Biochemist: The target is HD_1828, a UPF0125 protein from Haemophilus ducreyi, or possibly one domain of it. Its site combines helices and loops, and the binder is an antibody Fv.

The target sequence is: MVSESSQIVVEIIYAYPDQYFLKKISLDQPTTIQNVILQSGILAKYTEIDLRINKVGIFSRPAKLTDYVAHGDRIEIYRPLVADPKEIRRKRAAEQAQKA

The starting antibody is: VH: QVQLLESGAVLARPGTSVKISCKASGFSISDYDIHWVKQRPGQGLEWIGGNEKKLGKTMYDPKFQGRVTITADTSTSTVFMELSSLRSEDTAVYYCARTEHLSLAYWGQGTLVTVSS VL: DIQMTQSPSSLSASVGDRVTITCKASQDVLLLLSWYQQKPEKAPKSLIYYIINLHDGVPSRFSGSGSGTDYTLTISSLQPEDFATYYCLQSAESPYTFGGGTKVEIK

The two are predicted to dock like this:
């Protein structure tokens, strides 16, 4: 369709076992996965994310931080195999607070 | 509040070793990475090494390989850097720093090491 | 190793000037680019992490930008307390490497 034009809308998700972050982002120019991650504010919010370790993907398929996004993409940041003990304690505290 | 207090200045002879301490307060050193940075007089910053808990290892700049050892004592909340086989080019200020957002967010005051014969 | 080429090595500017400092990396640093300020005989102070994010307490006249291999620190209106040396750091690949520094001096 010719109207895919001037604005691209994507989602970014970061999932825990007990909760997740999901945000829609509108983009007015061609944008890479890494720039979507920067603009989302997710890295400032979740200090445990380390892009050397946390892999990324689109629709559950691996992707590179330098890949450009397309309209309707869902950018996924995956949790690493080895869990940070402080992160586990933080997640449990957040899970308990949300159940209240 | 987060603070890093380093040990006092050292005067050392070539060929000896120095062990610098970095005492942490306001956080647990078991939860955070501490890195070390060198600065020669009038020169720029140079990364030495640091613990990387998410990578499961301590990493070192190969330029210092075999001469630098980073250790920790959680009972005293202190991280140490030992530099062996000292040379005149090791004369520098040595900083410890705690990482946050994969950057060196909080810094110690620096420890001057002077190597002279 | 990732080489960080910082420019200029020094500059002279007046209060109120817009100052731009650049770092060029020999390869992509995966967003892991940070900026530091150091005044004489003081420890460095963290300014920016993840290319664009200001550390707490850093004035909004500081900003970061860039992508791929080219990164910029901008001071929109230079203040007297901003005369210092500035460094970039990549932490994407060991050994982590600083740029050579940019000394900002009063004109």
């Amino acid at each position: 369709m010719v109207s895919e034009s001037s604005q691209i809308v994507v989602e970014i998700i970061y999932a825990y076992p007990d909760q997740y972050f999901l945000k829609k982002i509108s983009l007015d120019q061609p944008t890479t996965i890494q720039n979507v991650i920067l603009q989302s504010g997710i890295l400032a919010k979740y200090t445990e994310i380390d892009l050397r370790i946390n892999k990324v993907g689109i629709f559950s398929r691996p992707a590179k931080l330098t890949d450009y996004v397309a309209h309707g993409d869902r950018i996924e940041i995956y949790r690493p195999l080895v869990a940070d003990p402080k992160e586990i304690r933080r997640k449990r505290a957040a899970e308990q607070a949300q159940k209240a | 509040q987060v603070q890093l207090l380093e040990s006092g200045a050292v005067l050392a002879r070539p060929g000896t070793s120095v062990k610098i301490s970095c005492k942490a307060s306001g956080f647990s050193i078991s939860d955070y990475d501490i890195h070390w940075v060198k600065q020669r007089p009038g020169q720029g910053l140079e990364w030495i090494g640091g613990n990387e808990k998410k990578l499961g290892k301590t990493m070192y700049d190969p330029k210092f390989q075999g001469r630098v050892t980073i250790t920790a004592d959680t009972s005293t909340s202190t991280v140490f850097m030992e530099l062996s086989s000292l040379r005149s080019e090791d004369t520098a200020v040595y900083y410890c720093a705690r990482t946050e957002h994969l950057s060196l967010a909080y810094w110690g005051q620096g420890t001057l090491v002077t190597v002279s014969s | 190793d990732i080489q960080m080429t910082q420019s200029p090595s020094s500059l002279s500017a007046s209060v109120g000037d817009r100052v731009t400092i650049t770092c060029k990396a020999s390869q992509d640093v995966l967003l892991l680019l940070s900026w530091y300020q150091q005044k004489p005989e003081k420890a460095p102070k963290s300014l920016i992490y993840y290319i664009i994010n200001l550390h707490d307490g850093v004035p909004s006249r500081f900003s970061g930008s860039g992508s791929g291999t080219d990164y910029t620190l901008t001071i929109s209106s230079l203040q007297p307390e901003d005369f210092a040396t500035y460094y970039c750091l990549q932490s994407a690949e060991s050994p982590y490497t600083f740029g050579g520094g940019t000394k900002v001096e009063i004109k």

Numbering is sequential along each chain, with no antibody scheme. What does the site offer?

Structural biologist: The target's helices contribute Gln34, Leu38, Leu43 and Ala44. Its loops supply Thr47, the stretch from Ile49 to Ile53, Leu65 and Thr66, placing charged Asp50 and Arg52 among hydrophobic side chains. All structures and effects here are computed, and no experiment confirms them. Each candidate is built on, and compared with, the current lead, initially the starting antibody.

Biochemist: What does light-chain p.Leu32Phe+p.Ser91Asn do?

Structural biologist: It is predicted to bind better and becomes the current lead. Light-chain Leu32 rests against target Arg52, whereas phenylalanine also reaches target Leu51. Light-chain residue 91 goes from grazing that arginine to hydrogen-bonding with it through its own backbone. A broad ring plausibly suits both neighbors, but the pose shifts and neither swap is isolated.

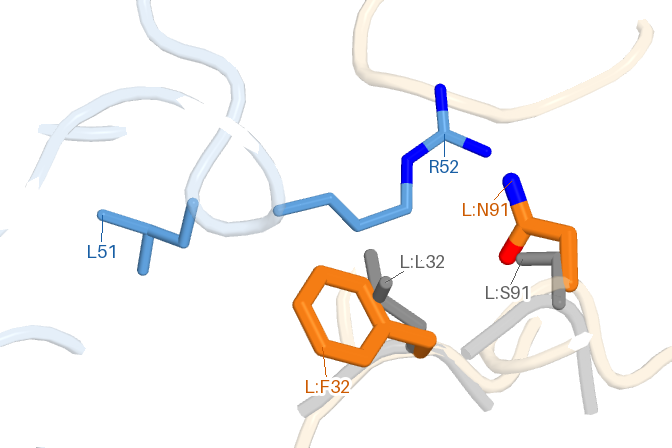
Light-chain p.Leu32Phe+p.Ser91Asn beside target Leu51 and Arg52, with old side chains gray, new ones orange and target residues blue. The close-ups each come from a single predicted structure, whose polar contacts are dashed; the discussion ignores those that don't recur across predictions.

Biochemist: And heavy-chain p.Ser28Thr+p.Ile29Val+p.Leu102Lys?

Structural biologist: Predicted binding is sharply reduced. Heavy-chain positions 28 and 29 make no lasting target contact. Heavy-chain Leu102 lies against target Asp50 and Arg52; lysine forms a salt bridge with the aspartate but brings positive charge near the arginine. Light-chain Tyr50 also loses its hydrogen bond to the target's Ile49 backbone. Repulsion may outweigh the new bridge.

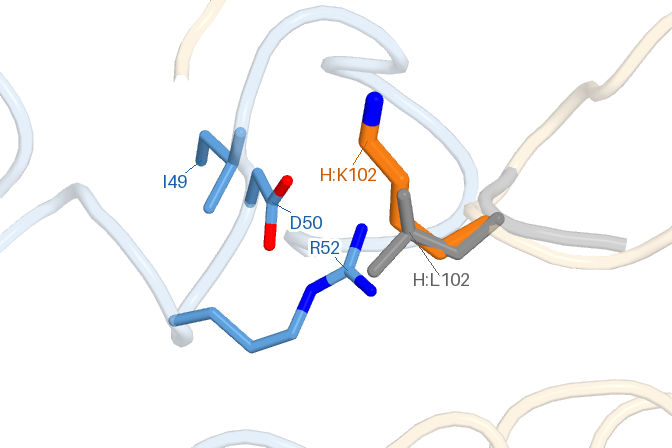
Heavy-chain p.Leu102Lys near target Ile49, Asp50 and Arg52.

Biochemist: How about heavy-chain p.Ile34Ser+p.His101Arg+p.Leu102Asn?

Structural biologist: This is expected to be a stronger binder and takes over as the current lead. In CDR-H3, Arg101 keeps histidine's contact with target Thr47, while the hydrogen bond moves from the target's Leu43 backbone to that of Ala44. Heavy-chain Asn102 trades leucine's packing for a hydrogen bond to target Arg52, perhaps suiting this charged spot by being polar yet neutral. Heavy-chain residue 34 makes no steady contact. Light-chain Tyr50 switches its backbone partner from target Ile49 to Leu51, and light-chain Asn91 loses its bond. The credit cannot be divided.

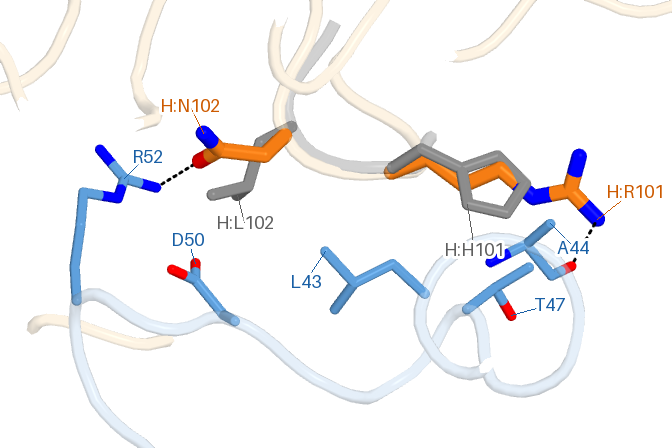
Heavy-chain p.His101Arg+p.Leu102Asn with target Leu43, Ala44, Thr47, Asp50 and Arg52.

Biochemist: What happens with light-chain p.Leu30Val+p.Asn53Lys?

Structural biologist: It is predicted to bind much worse. Light-chain Val30 settles against target Leu65 and Lys53 against target Leu38, where the old residues only brush the surface. However, light-chain Leu31 loses target Leu38, and heavy-chain Arg101 loses its hydrogen bond. The new contacts may come at the expense of more useful ones.

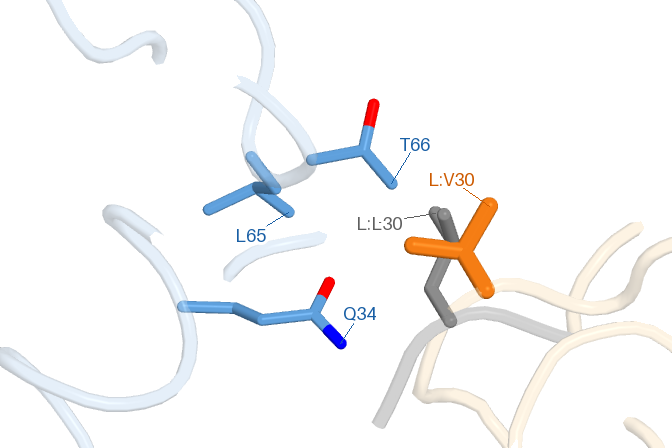
Light-chain p.Leu30Val near target Gln34, Leu65 and Thr66.

Biochemist: What of heavy-chain p.Ile29Val+p.Thr99Ile with light-chain p.Tyr96Phe?

Structural biologist: Predicted binding is improved, so all three swaps enter the current lead. Light-chain residue 96 gives up its hydroxyl and its hydrogen bond to target Arg52, keeping a faint contact. Heavy-chain Ile99 now grazes that arginine, where threonine makes no steady contact, and heavy-chain residue 29 stays off the target. These contacts do not explain the gain.

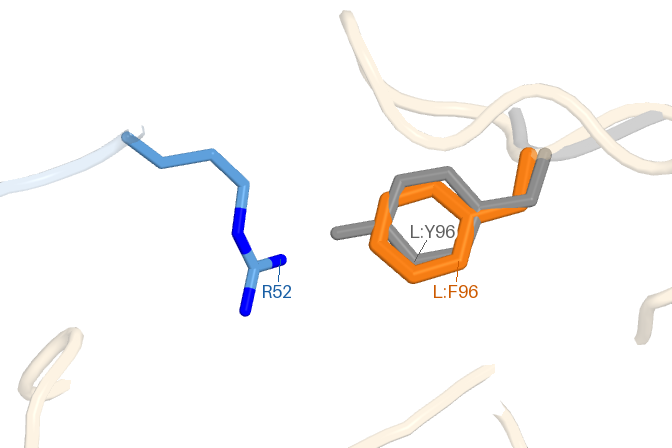
Light-chain p.Tyr96Phe beside target Arg52.

Biochemist: And light-chain p.Leu30Asn+p.Tyr49Leu?

Structural biologist: The pair is predicted to be very harmful. Light-chain residue 30 still skims target Gln34, Leu65 and Thr66, but framework position 49 loses its slight contact with target Leu43 and Ala44. Light-chain Phe32 also lets go of target Leu65, and Tyr50 of the target's Leu51 backbone. The replaced residues may help position their neighbors.

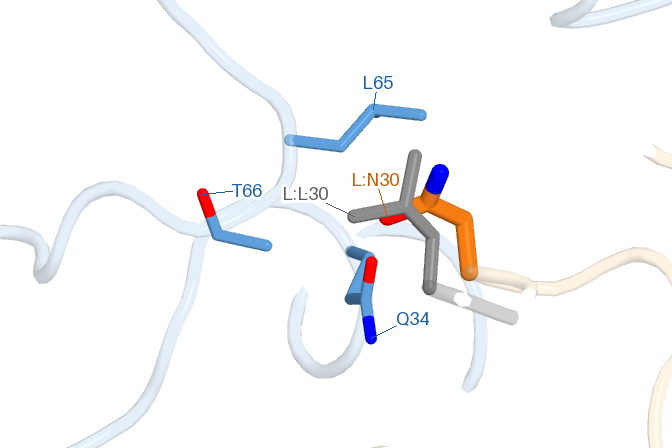
Light-chain p.Leu30Asn near target Gln34, Leu65 and Thr66.

Biochemist: Take heavy-chain p.Glu52Gln+p.Lys54Thr with light-chain p.Leu30Ile.

Structural biologist: That is expected to be a far weaker binder, with no reliable pose. In the current lead, CDR-H2 Glu52 forms a salt bridge with target Arg52, and Lys54 with target Asp50, though each also lies near a like charge. Neutral replacements cannot form those bridges, a likely cost, but the accompanying change at the peripheral light-chain position 30 may contribute.

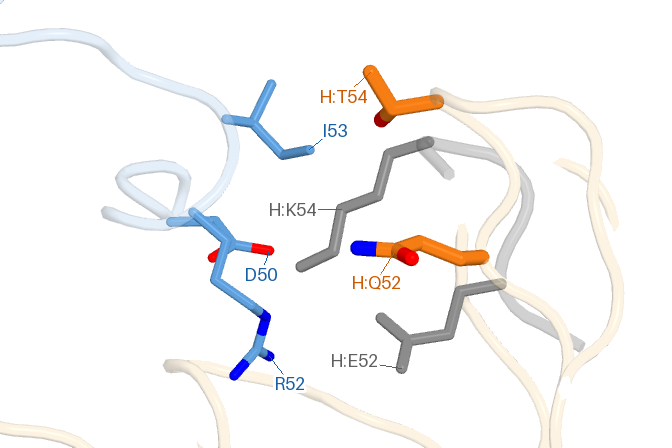
Heavy-chain p.Glu52Gln+p.Lys54Thr with target Asp50, Arg52 and Ile53.

Biochemist: How does heavy-chain p.Ile99Leu fare with light-chain p.Leu30Asn+p.Tyr49Asp?

Structural biologist: Predicted binding is greatly reduced. Heavy-chain residue 99 still only grazes target Arg52. Light-chain Asn30 gains a hydrogen bond to target Gln34, and Tyr50 gains one to the target's Ile49 backbone, yet light-chain Asp49 loses touch with the target. Trading a ring for a small acid beside a hydrophobic helix may cost more than those bonds return.

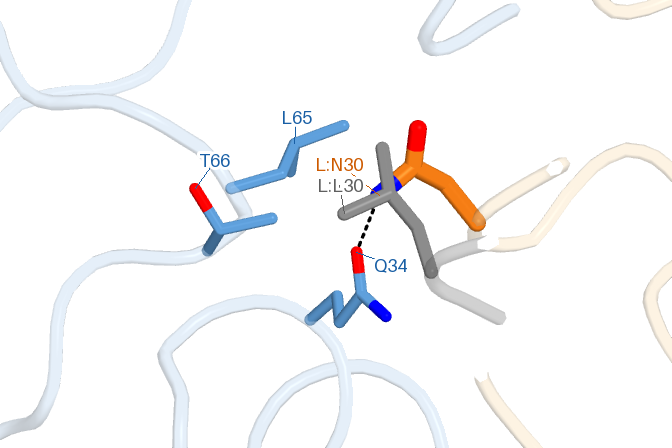
Light-chain p.Leu30Asn with target Gln34, Leu65 and Thr66.

Biochemist: What about heavy-chain p.Val29Ile with light-chain p.Phe32Leu?

Structural biologist: These reversions are predicted to bind far worse. Light-chain Phe32 spans target Leu51, Arg52 and Leu65, while leucine retains only the arginine. Heavy-chain Asn102 and light-chain Leu30 pick up contacts, apparently without compensating. Since heavy-chain residue 29 stays off the target, the lost ring is the likelier cause.

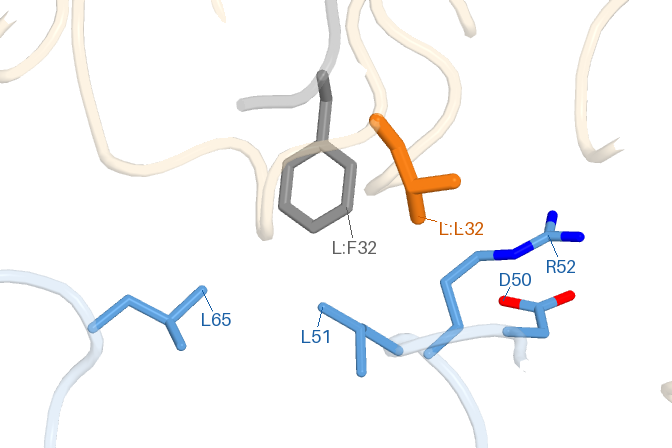
Light-chain p.Phe32Leu with target Asp50, Leu51, Arg52 and Leu65.

Biochemist: And light-chain p.Tyr49His+p.Phe96Tyr?

Structural biologist: A much weaker binder is expected. Light-chain Tyr96 restores the hydrogen bond to target Arg52, while His49 fails to keep tyrosine's glancing contact with target Leu43 and Ala44. Either swap could be responsible, but regaining a hydrogen bond does not guarantee a better prediction.

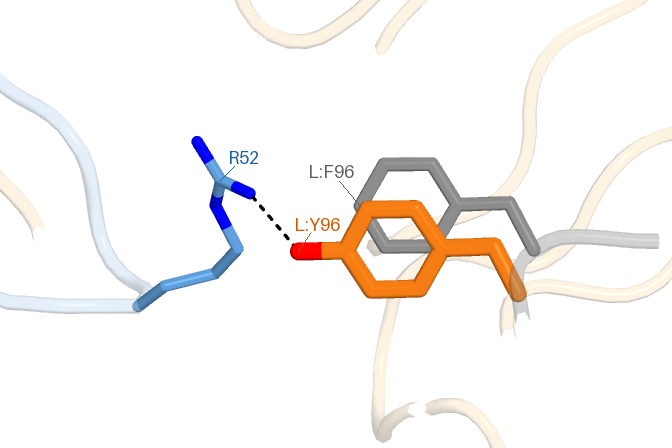
Light-chain p.Phe96Tyr beside target Arg52.

Biochemist: What comes of heavy-chain p.Leu55Pro with light-chain p.Phe32Val+p.Tyr50Phe?

Structural biologist: The combination is predicted to be severely harmful, and its placement is uncertain. In the current lead, heavy-chain Leu55 covers target Ile53, light-chain Phe32 lies across target Leu51, Arg52 and Leu65, and light-chain Tyr50 meets target Leu43 and bonds to the target's Leu51 backbone. Proline restricts a loop, valine has less reach and phenylalanine lacks the hydroxyl, so any could matter.

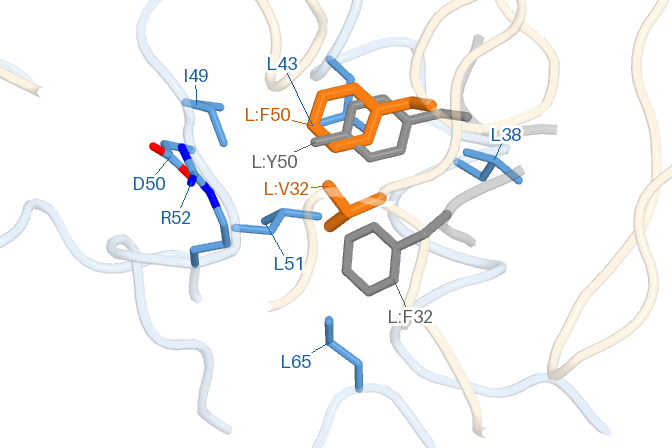
Light-chain p.Phe32Val+p.Tyr50Phe with target residues including Leu43, Leu51, Arg52 and Leu65.

Biochemist: Consider heavy-chain p.Arg101Phe+p.Asn102Leu with light-chain p.Phe32Ala.

Structural biologist: It is predicted to bind much worse. Heavy-chain Phe101 keeps the contact with target Thr47, and Leu102 sits more closely against target Asp50 and Arg52, but light-chain Ala32 holds none of the ring's contacts. The pose shifts: light-chain Leu30 and Leu31 reach target Leu51 and Leu65, respectively, while heavy-chain Leu55 leaves target Ile53. Neighbors seem to be poor substitutes for the ring.

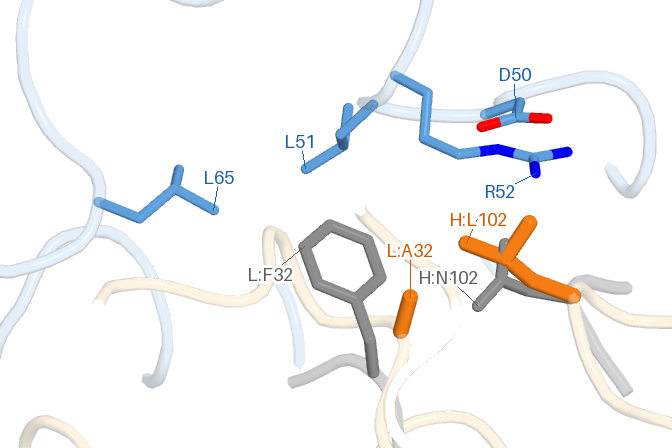
Heavy-chain p.Asn102Leu and light-chain p.Phe32Ala with target Asp50, Leu51, Arg52 and Leu65.

Biochemist: How about light-chain p.Tyr50Asp+p.Ile51Thr+p.Phe96Trp?

Structural biologist: Predicted binding is heavily reduced, and no trustworthy arrangement emerges. The swaps put an acid where light-chain Tyr50 meets target Leu43, add polarity where light-chain Ile51 brushes target Leu38, and enlarge the ring near target Arg52. A poor match to the leucines is plausible, though unproven.

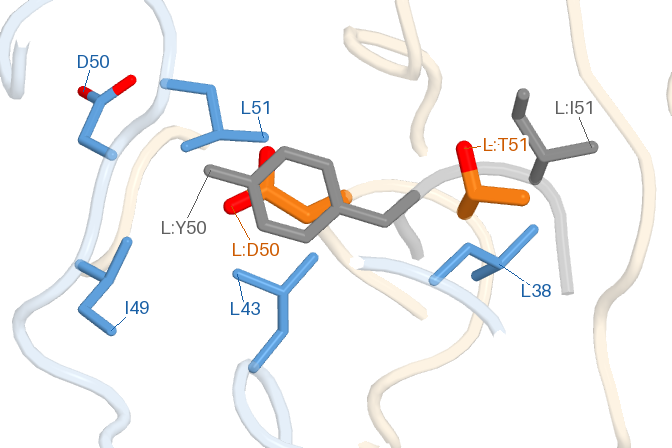
Light-chain p.Tyr50Asp+p.Ile51Thr with target residues including Leu38, Leu43 and Leu51.

Biochemist: And heavy-chain p.Lys54Asn with light-chain p.Tyr49Phe+p.Tyr50Leu?

Structural biologist: This is expected to be a far weaker binder, again without a dependable pose. Asparagine lacks the charge that pairs heavy-chain Lys54 with target Asp50, and has less length to lay against target Ile53. Light-chain Leu50 cannot supply tyrosine's side-chain hydrogen bond, and position 49 loses its hydroxyl too. Their shares cannot be separated.

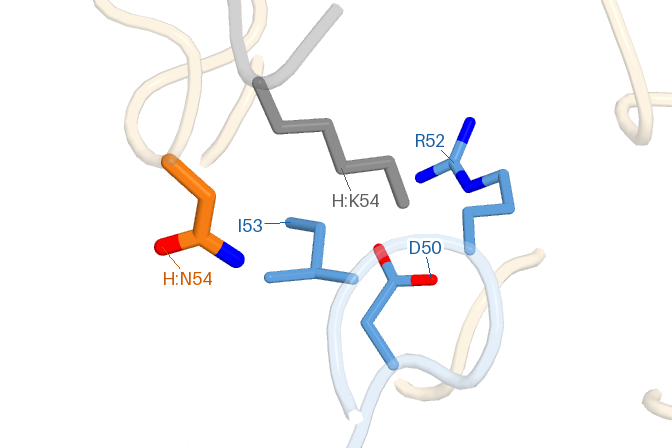
Heavy-chain p.Lys54Asn with target Asp50, Arg52 and Ile53.

Biochemist: What does light-chain p.Leu30Tyr+p.Leu31Val do?

Structural biologist: Predicted binding is essentially unchanged, and the current lead stays. Light-chain Val31 preserves leucine's contacts with target Gln34, Leu38 and Leu51, suggesting that a smaller hydrophobic group suffices. Light-chain Tyr30 leans on target Thr66, and Tyr50 adds contact with target Leu51, without a net gain.

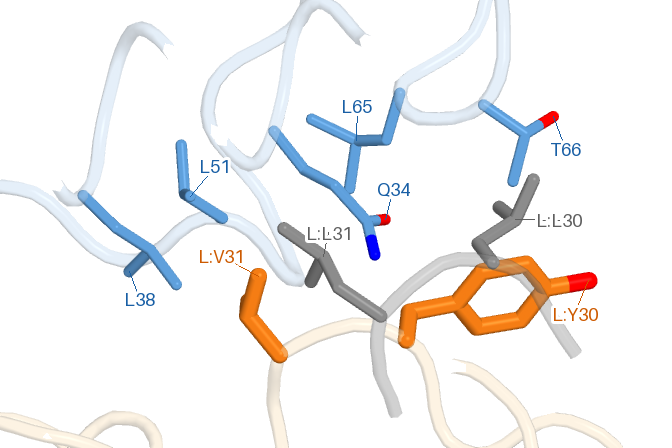
Light-chain p.Leu30Tyr+p.Leu31Val with target Gln34, Leu38, Leu51, Leu65 and Thr66.

Biochemist: What about heavy-chain p.Glu52Tyr with light-chain p.Tyr49Arg+p.Asn53Tyr?

Structural biologist: It is predicted to bind far worse, and the new contacts are too uncertain to read. Heavy-chain Tyr52 cannot form glutamate's salt bridge with target Arg52. The light-chain swaps introduce charge and bulk where the old residues skim target Leu38, Leu43 and Ala44. Both regions could suffer.

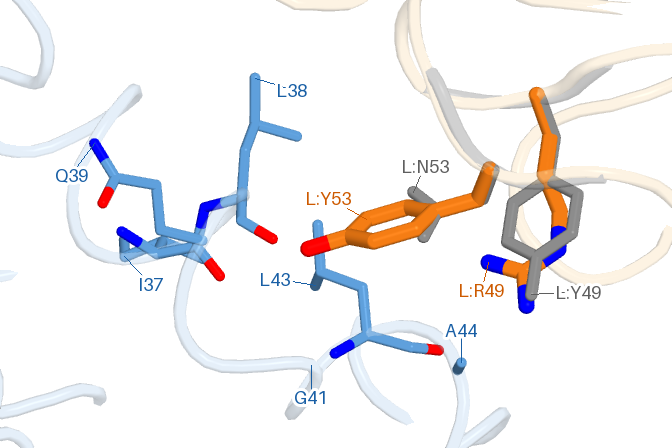
Light-chain p.Tyr49Arg+p.Asn53Tyr laid onto the earlier design's pose, near target Leu38, Leu43 and Ala44.

Biochemist: And light-chain p.Leu30Tyr+p.Tyr49Leu+p.Asn53Asp?

Structural biologist: Together they are predicted to be very harmful. Light-chain Tyr30 again meets target Thr66, but Leu49 and Asp53 lose contact with the target. The pose moves, costing light-chain Tyr50 its hydrogen bond to the target's Leu51 backbone and light-chain Ile52 its hold on target Leu38. Since Tyr30 is tolerated alongside Val31, suspicion falls on the other swaps.

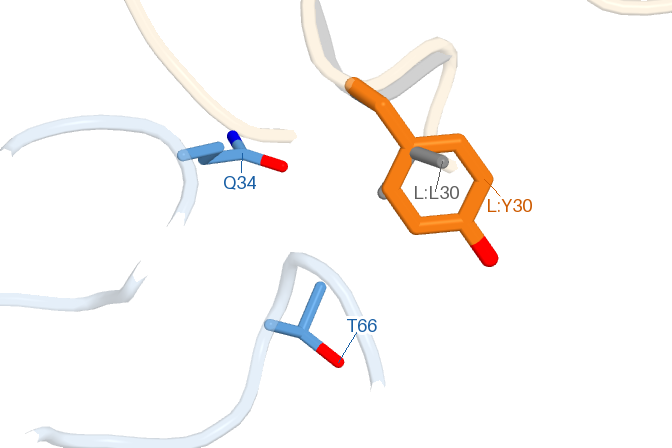
Light-chain p.Leu30Tyr with target Gln34 and Thr66, the old binder laid onto the new pose.

Biochemist: How does light-chain p.Asp28Tyr+p.Asn91Asp fare?

Structural biologist: Predicted binding is reduced. Light-chain Asp91 turns a faint contact with target Arg52 into a salt bridge, while Tyr28 loses aspartate's slight touch on target Thr66. The contacts do not explain the decline, though shedding water from an acid may be costly when the arginine already has heavy-chain Glu52 as a partner.

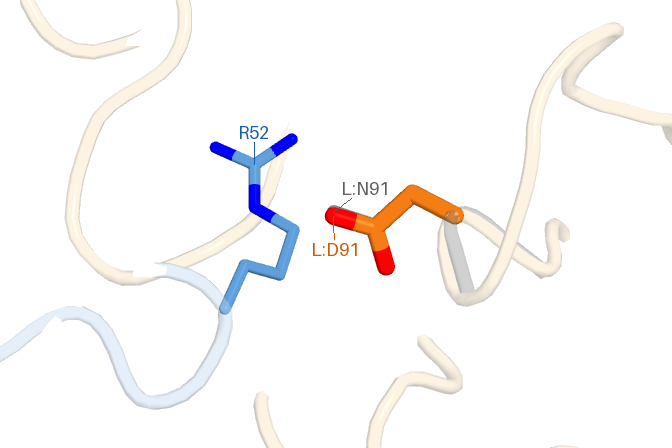
Light-chain p.Asn91Asp beside target Arg52.

Biochemist: Which design comes out best overall?

Structural biologist: The one carrying heavy-chain p.Ile29Val+p.Ile34Ser+p.Thr99Ile+p.His101Arg+p.Leu102Asn and light-chain p.Leu32Phe+p.Ser91Asn+p.Tyr96Phe. It is predicted to bind far better than the start, with a confidently modelled interface.

Its sequence is: VH: QVQLLESGAVLARPGTSVKISCKASGFSVSDYDSHWVKQRPGQGLEWIGGNEKKLGKTMYDPKFQGRVTITADTSTSTVFMELSSLRSEDTAVYYCARIERNSLAYWGQGTLVTVSS VL: DIQMTQSPSSLSASVGDRVTITCKASQDVLLFLSWYQQKPEKAPKSLIYYIINLHDGVPSRFSGSGSGTDYTLTISSLQPEDFATYYCLQNAESPFTFGGGTKVEIK

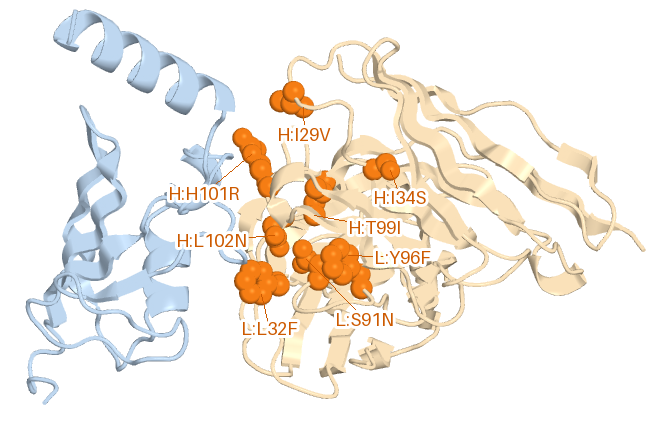
The whole final complex, with the target pale blue, the binder pale orange and side chains that differ from the start as orange spheres.

Biochemist: So what does this target want from a binder?

Structural biologist: The predictions favor hydrophobic coverage of its leucines alongside paired charges. On the light chain, that means phenylalanine at 32 across target Leu51, Arg52 and Leu65, and leucine or valine at 31 against target Gln34, Leu38 and Leu51. Light-chain Tyr50 supplies a ring for target Leu43 and a hydrogen bond to the target's Leu51 backbone, while light-chain Ile52 covers target Leu38. On the heavy chain, they favor acidic Glu52 opposite target Arg52, basic Lys54 opposite target Asp50, hydrophobic Leu55 on target Ile53 and long Arg101 along target Thr47.

They disfavor shrinking light-chain Phe32, neutralizing the CDR-H2 charges, replacing light-chain Tyr50 or adding charges beside target Arg52. Light-chain Tyr49 also appears worth keeping despite its slight contact, as every candidate replacing it is predicted to bind far worse. Swaps always come in groups, so these preferences remain inferences, but the predictions do not favor buying an extra hydrogen bond or salt bridge at the cost of established contacts.